The target is a YqcC-like domain-containing protein from Gammaproteobacteria.

Target sequence: MRDSAALAAALQELEGELRQWGLWSLEPPSAAQLASEAPFCADTLAFEQWLQWVFIPQVNQLLATGASLPGPCALRPMGEQAFVHLGRRQTGLLAVLARIDRHASTLVD

Starting nanobody, numbered sequentially along the chain: QVQLQESGGGLVQPGGSLRLSCAASGFTSFILAMSWVRQAPGEGREWVSDITYEVGTTYYADSVKGRFTIARDNVKNTLYLLMDSLKSDDTAVYYCARADLDLGTYRSKVYWGQGTQVTVSS

A model of the two together, with the target as the first chain:
């Protein structure tokens, strides 16, 4: 299996998990929120908003162009903090984030 | 190297119209949003308008709402500001700004153009 195809599939699974748990929003963030200097836009966006509106589209665009990632992903640790309120329901979400982290690591230059 | 280059400024009479352009080149990072910001002589920078990349949501400062229109052409990688009903208060250098995602740090990075002068003579 190609690692880029596996990453693309994992991104689709992430969307599915976010939708399943009511974390997929319809209200897009503002330009000011997106220009946050904090990592993950942590001062302006919830982590699931950052995943939906920033991470997923950007990595899909990167995959479409065949570009390598500039460094490793570490999404699972962020999810462990952000999704603690979901309790056991977070298990699928964290598993997908871990798969994204693993597949992305094979695409790092 | 990344570059934002504004154009389309000039001298115009009150009530006139202009179209500003901002051409982006050399970018390999991922665009999140673009903005127009202006600075009149002796003043601080004033936010004019935003457009987000993913959805294309637009925002306008109250001072320009209904007179200015922000638009983008993703094929040409160019941002526009269509300015109608210009007033002397619109005289300023207009800057293009672009926020991109840096996947290496997960931070947004903001890039600025050199600016283009708009002068509305009374």
């Amino acid at each position: 299996m190609r690692d880029s195809a596996a990453l693309a599939a994992a991104l689709q699974e992430l969307e599915g998990e976010l939708r399943q748990w009511g974390l997929w929003s319809l209200e897009p963030p503002s330009a000011a929120q997106l220009a946050s200097e904090a990592p993950f836009c942590a001062d302006t966006l919830a982590f699931e908003q950052w995943l939906q509106w920033v991470f997923i589209p950007q990595v899909n665009q990167l995959l479409a162009t065949g570009a390598s990632l500039p460094g490793p992903c570490a999404l699972r640790p962020m999810g462990e903090q952000a999704f603690v309120h979901l309790g056991r329901r977070q298990t699928g979400l964290l598993a997908v984030l871990a798969r994204i982290d693993r597949h992305a690591s094979t695409l790092v230059d | 190297q990344v570059q934002l280059q504004e154009s389309g400024g000039g001298l115009v009479q009150p009530g006139g119209s202009l179209r500003l352009s901002c051409a982006a080149s050399g970018f390999t990072s991922f665009i999140l949003a673009m903005s127009w910001v202006r600075q009149a002589p002796g003043e601080g920078r004033e936010w004019v308008s935003d457009i987000t990349y993913e959805v294309g949501t637009t925002y306008y400062a109250d001072s320009v709402k209904g007179r200015f229109t922000i638009a983008r052409d993703n094929v040409k990688n160019t941002l526009y500001l269509l300015m109608d009903s210009l007033k002397s208060d619109d005289t300023a250098v207009y800057y293009c700004a672009r926020a991109d995602l840096d996947l290496g740090t997960y931070r947004s990075k903001v890039y600025w153009g050199q600016g283009t002068q708009v002068t509305v003579s009374s």

Every structure and binding outcome here is computed, and none has been measured.

## Design 1: A33T

A33T is a predicted loss for binding. In the starting nanobody, this CDR1 alanine rests against A31 in a target helix, whereas the threonine variant cannot be placed on the target with confidence. The site may lack room for a branched side chain. The starting sequence remains the parent, the best design so far and the basis for the next swap.

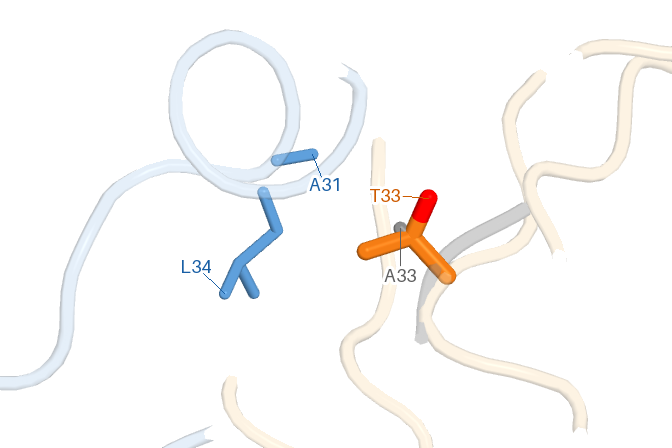
A33T beside target A31 and L34, with the old side chain in gray, the new one in orange and target residues in blue. Throughout, dashed lines are the polar contacts of just the one model drawn; the text counts only contacts that most of the models share.

## Design 2: L32I

Carrying L32I, the nanobody is predicted to be a weaker binder than the parent. The CDR1 leucine lies against target L34 and V54, and with isoleucine no reliable binding arrangement emerges. Both side chains are hydrophobic and equal in size, so the earlier branching of isoleucine is the likely difficulty.

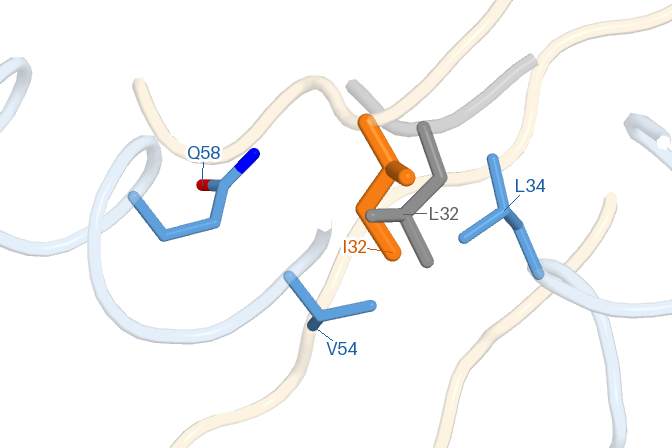
L32I with target L34, V54 and Q58.

## Design 3: Y106G

With Y106G, modelled binding weakens. This CDR3 tyrosine pairs its backbone with that of target F40, lays its ring against F40 and W50, and hydrogen-bonds to the backbone of target P72. Glycine removes the side chain and probably loosens the loop, and the variant's position on the target becomes uncertain.

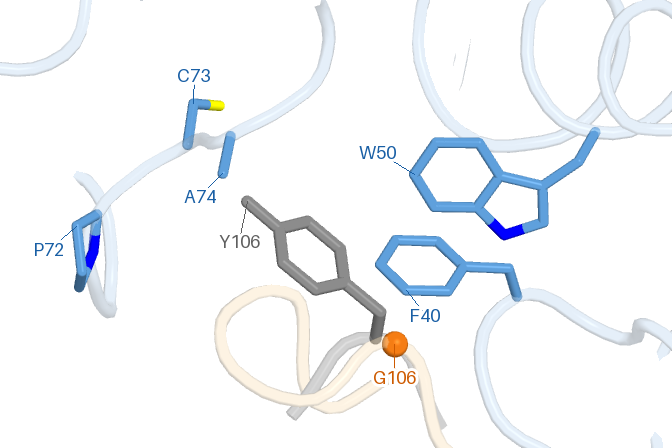
Y106G among target F40, W50 and P72.

## Design 4: R107E

With R107E introduced, the computed affinity falls. The CDR3 arginine touches target P39 and hydrogen-bonds to the backbone of target E37, while the glutamate variant yields no dependable complex. A negative charge may be poorly tolerated so near the acidic E37.

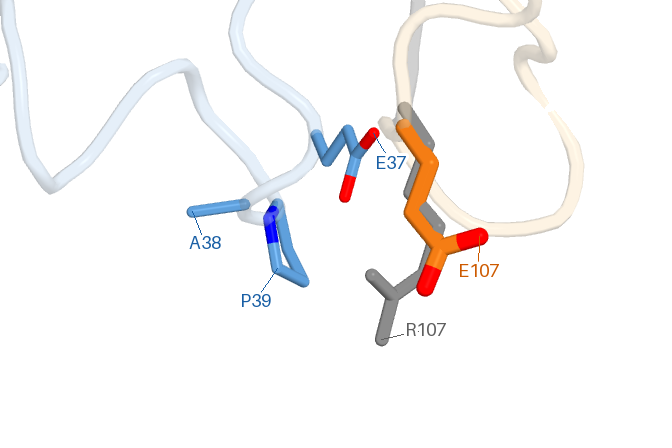
R107E alongside target E37, A38 and P39.

## Design 5: L101H

Predicted binding after L101H improves greatly. The CDR3 histidine keeps leucine's contacts with target V54 and Q58 and adds hydrogen bonds to Q58 through both backbone and side chain. A ring that can both pack and hydrogen-bond appears well suited to this partly polar helix face.

The surroundings adjust too. Binder L103 reaches target F55 and Q58, binder F30 exchanges target L62 for P57, and binder I31 gives up its backbone hydrogen bond to Q58. This design becomes the parent.

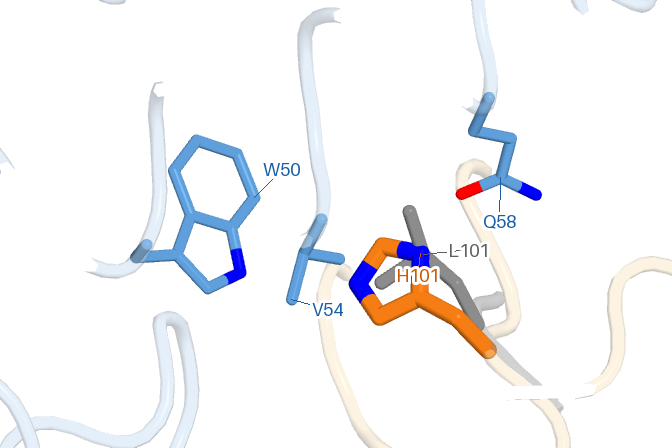
L101H with target W50, V54 and Q58.

## Design 6: E54Q

Introduced into the parent, E54Q produces a gain in predicted binding. Either side chain at this CDR2 position touches target P57, and the new interaction appears elsewhere, as a hydrogen bond from binder H101 to target W50. A neutral amide may also be easier than a charge to hold against the nonpolar proline. The swap is carried forward.

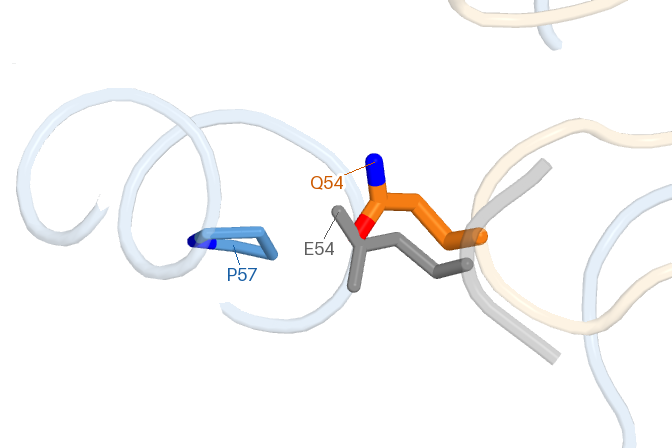
E54Q next to target P57.

## Design 7: D50M

D50M is a large predicted loss for binding. The CDR2 aspartate sits against target A31, and with methionine the nanobody has no well-defined placement. The longer, nonpolar side chain may fit badly where the chains approach closely, although this modest contact does not itself explain so large an effect.

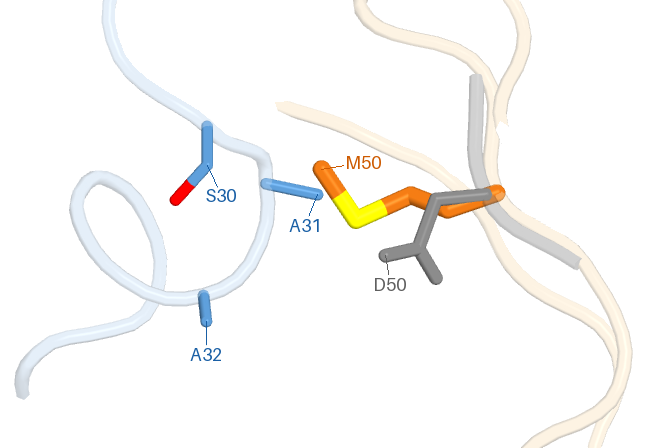
D50M, laid onto the parent's pose, with target S30, A31 and A32.

## Design 8: T52I

Carrying T52I, the nanobody is expected to bind more strongly than the parent. The CDR2 threonine touches only target A31, whereas isoleucine extends across P28, S30, A31 and L34, plausibly covering this largely nonpolar patch more fully. Nearby, binder T57 meets target P28, and binder D50 and Y59 gain hydrogen bonds to the target backbone at A31 and P28, respectively. T52I joins L101H + E54Q in the parent.

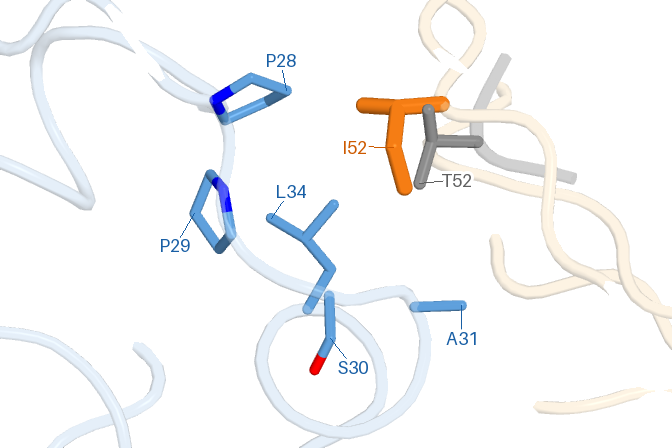
T52I with target P28, S30, A31 and L34.

## Design 9: Q54L

With Q54L, modelled binding weakens sharply. Glutamine lies against target P57, but leucine makes no consistent contact with the target, and the nanobody shifts position. Removing the original glutamate's charge therefore seems insufficient: of the residues tried here, the one that is both neutral and polar fares best.

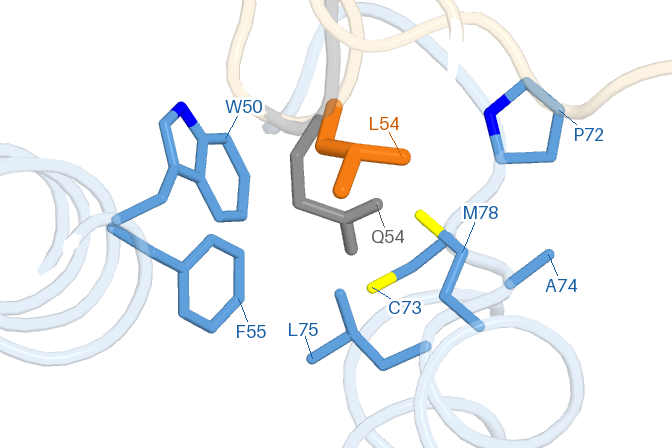
Q54L, with the parent laid onto the variant's pose, shown with target W50, F55, P72 and M78.

## Design 10: Y106G

With Y106G introduced into the current parent, the computed affinity falls steeply. In this background the backbone pairing with target F40 survives, but the ring contacts with target F40 and W50 and the hydrogen bond to P72 disappear. Binder L103 now meets W50, while binder H101 loses its packing and side-chain hydrogen bond with target Q58. The tyrosine thus seems to support neighbouring CDR3 contacts as well as its own.

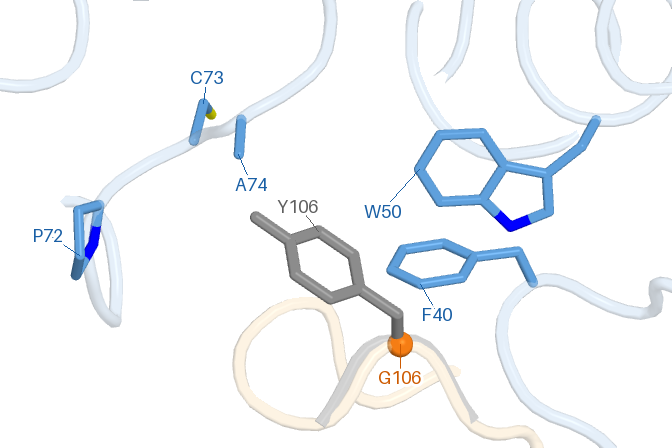
Y106G in the current parent, with target F40, W50 and P72.

## Design 11: D50L

Predicted binding after D50L deteriorates severely. The parent's aspartate now hydrogen-bonds to the backbone of target A31 as well as touching that residue. A leucine side chain cannot supply this bond, and the variant cannot be positioned reliably. As with methionine, nonpolar bulk appears unsuitable here.

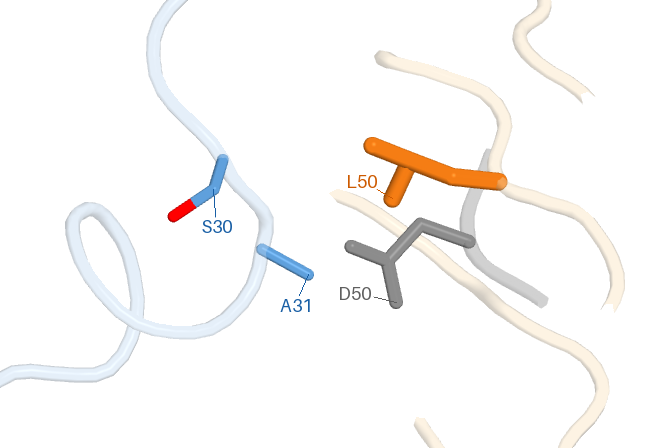
D50L beside target S30 and A31.

## Design 12: R107K

Introduced into the parent, R107K produces no net change in predicted binding. Lysine keeps the contact with target P39 but lacks the hydrogen bond to the backbone of target E37. Together with the earlier glutamate result, this suggests that charge matters more than that particular bond. The parent keeps arginine.

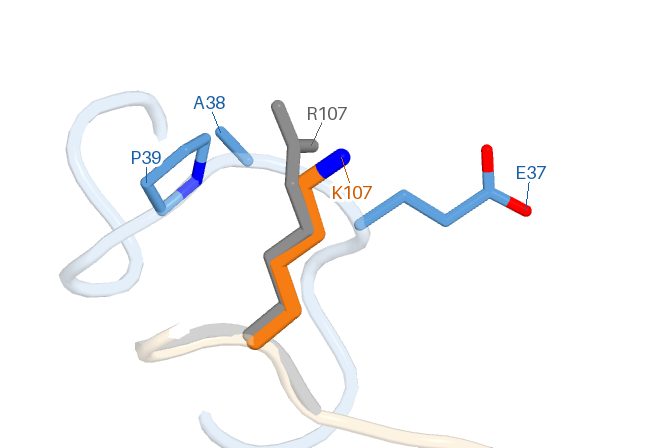
R107K alongside target E37, A38 and P39.

## Design 13: H101L

H101L is a large predicted loss for binding. The restored leucine still touches target V54 and Q58, but the hydrogen bonds to Q58 and the contact with target W50 are gone, and binder L103 parts from target F55. The reversal mirrors design 5 and indicates that histidine remains important after the CDR2 swaps.

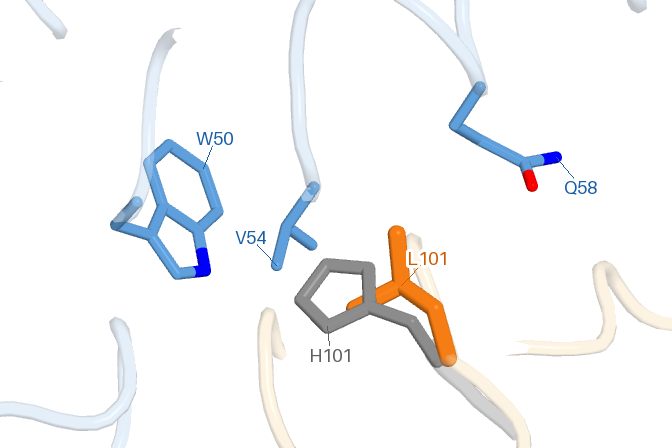
H101L with target W50, V54 and Q58.

## Design 14: Y59M

Carrying Y59M, the nanobody is expected to bind about as well as the parent. This CDR2 position trades a hydrogen bond to the backbone of target P28 for contact with target S30. Either the bond contributes little or the new contact offsets it. The swap is not retained.

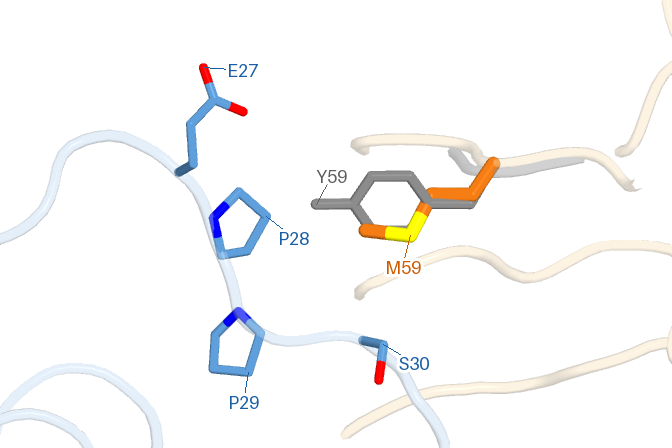
Y59M near target P28, P29 and S30.

## Design 15: Y59F

With Y59F, modelled binding holds steady. Lacking the hydroxyl, phenylalanine rests against target P28 instead of hydrogen-bonding to its backbone. This again suggests that the bond is dispensable, and the parent is unchanged.

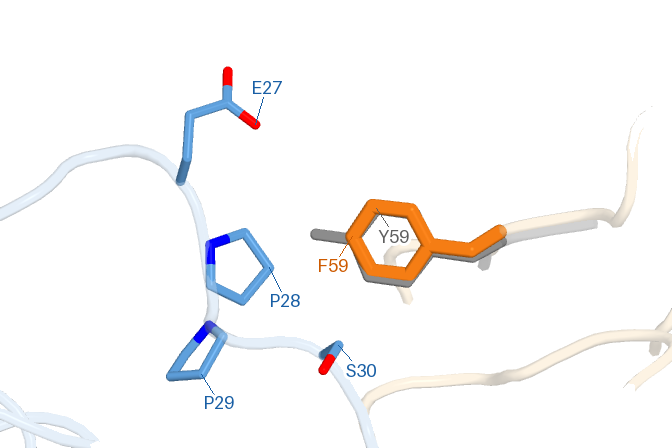
Y59F near target P28, P29 and S30.

## Design 16: F30Y

With F30Y introduced, the computed affinity stays level. Either ring at this CDR1 position lies along target P57, Q58 and Q61. The added hydroxyl gains no partner on the target and apparently causes no obstruction. Phenylalanine stays in the parent.

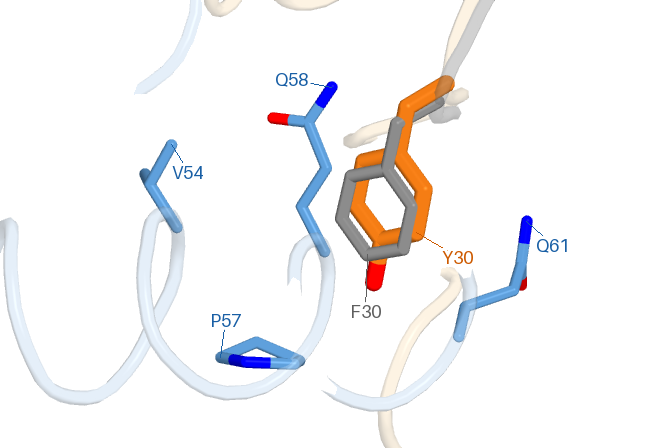
F30Y with target P57, Q58 and Q61.

## Design 17: L32Q

Predicted binding after L32Q deteriorates. Glutamine reaches target L34 and V54 just as leucine does, so the contacts alone do not account for the loss. A likely cost is burying a polar amide against hydrocarbon side chains. Taken with L32I, the result suggests that this site selects for both shape and hydrophobicity.

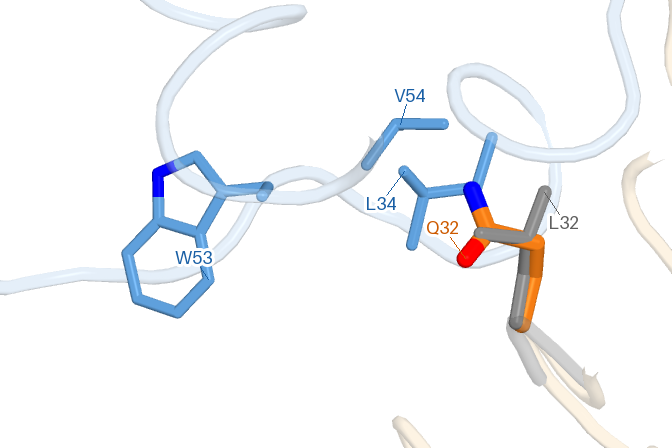
L32Q with target L34, W53 and V54.

## Design 18: S108T

Introduced into the parent, S108T leaves predicted binding essentially unchanged. Threonine preserves the CDR3 serine's hydrogen bond to the backbone of target L34 and its contact with target A35. It also leans on L34, while binder A99 loses touch with A35, and these small changes may cancel. Serine is kept.

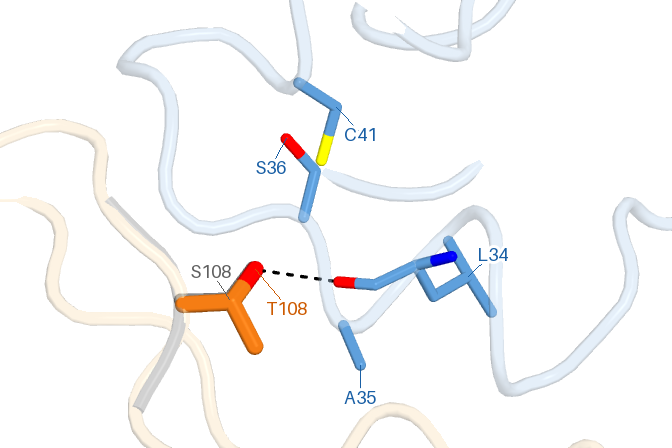
S108T beside target L34, A35 and S36.

## Design 19: D50T

D50T is a large predicted loss for binding. Threonine only grazes target A31 and does not reproduce aspartate's hydrogen bond to its backbone. Binder I52 also loses contact with target S30, and binder Y59 its bond to target P28. A small polar residue is apparently not enough, and aspartate's geometry or charge may help to seat CDR2 as a whole.

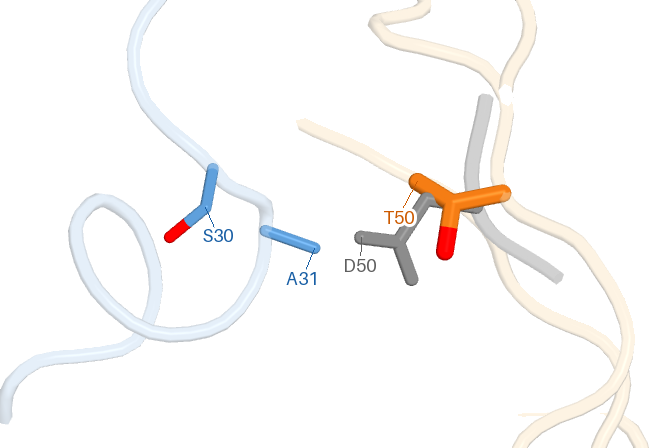
D50T beside target S30 and A31.

## What the predictions favour

The best design overall is design 8, which carries T52I + E54Q + L101H and is predicted to bind far better than the starting nanobody.

Final sequence: QVQLQESGGGLVQPGGSLRLSCAASGFTSFILAMSWVRQAPGEGREWVSDIIYQVGTTYYADSVKGRFTIARDNVKNTLYLLMDSLKSDDTAVYYCARADHDLGTYRSKVYWGQGTQVTVSS

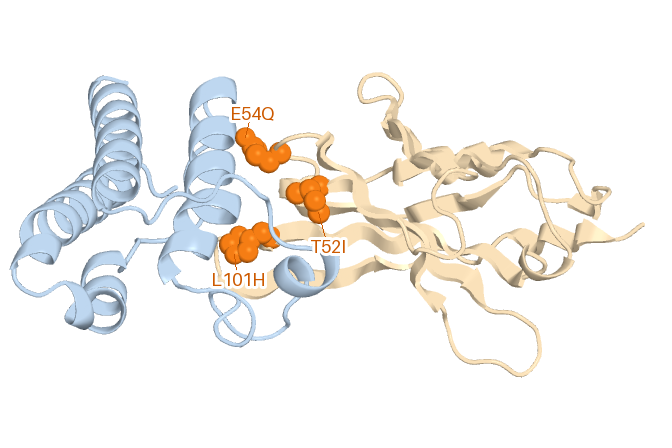
The whole final complex, with the target in pale blue, the binder in pale orange and the side chains from T52I + E54Q + L101H as orange spheres.

In CDR3, the predictions favour rings that combine packing with hydrogen bonding: histidine at 101 against target W50, V54 and Q58, and tyrosine at 106 against target F40, W50 and P72. In CDR2, they favour aspartate at 50 facing target A31, a hydrophobic isoleucine at 52 over the patch from target P28 to L34, and a neutral, polar glutamine at 54 beside target P57. In CDR1, they favour leucine at 32 against target L34 and V54, and a small alanine at 33.

Other binder positions allow some choice. Modelled binding is comparable with phenylalanine or tyrosine at 30, tyrosine, phenylalanine or methionine at 59, either arginine or lysine at 107, and serine or threonine at 108.

The predictions argue against adding hydrophobicity indiscriminately, since it helps at binder position 52 while leucine is strongly disfavoured at 50, 54 and 101. They also weigh against methionine or threonine at 50, branching close to the backbone at 32 or 33, a polar amide at 32, a negative charge at 54 or 107, and removal of the tyrosine side chain at 106.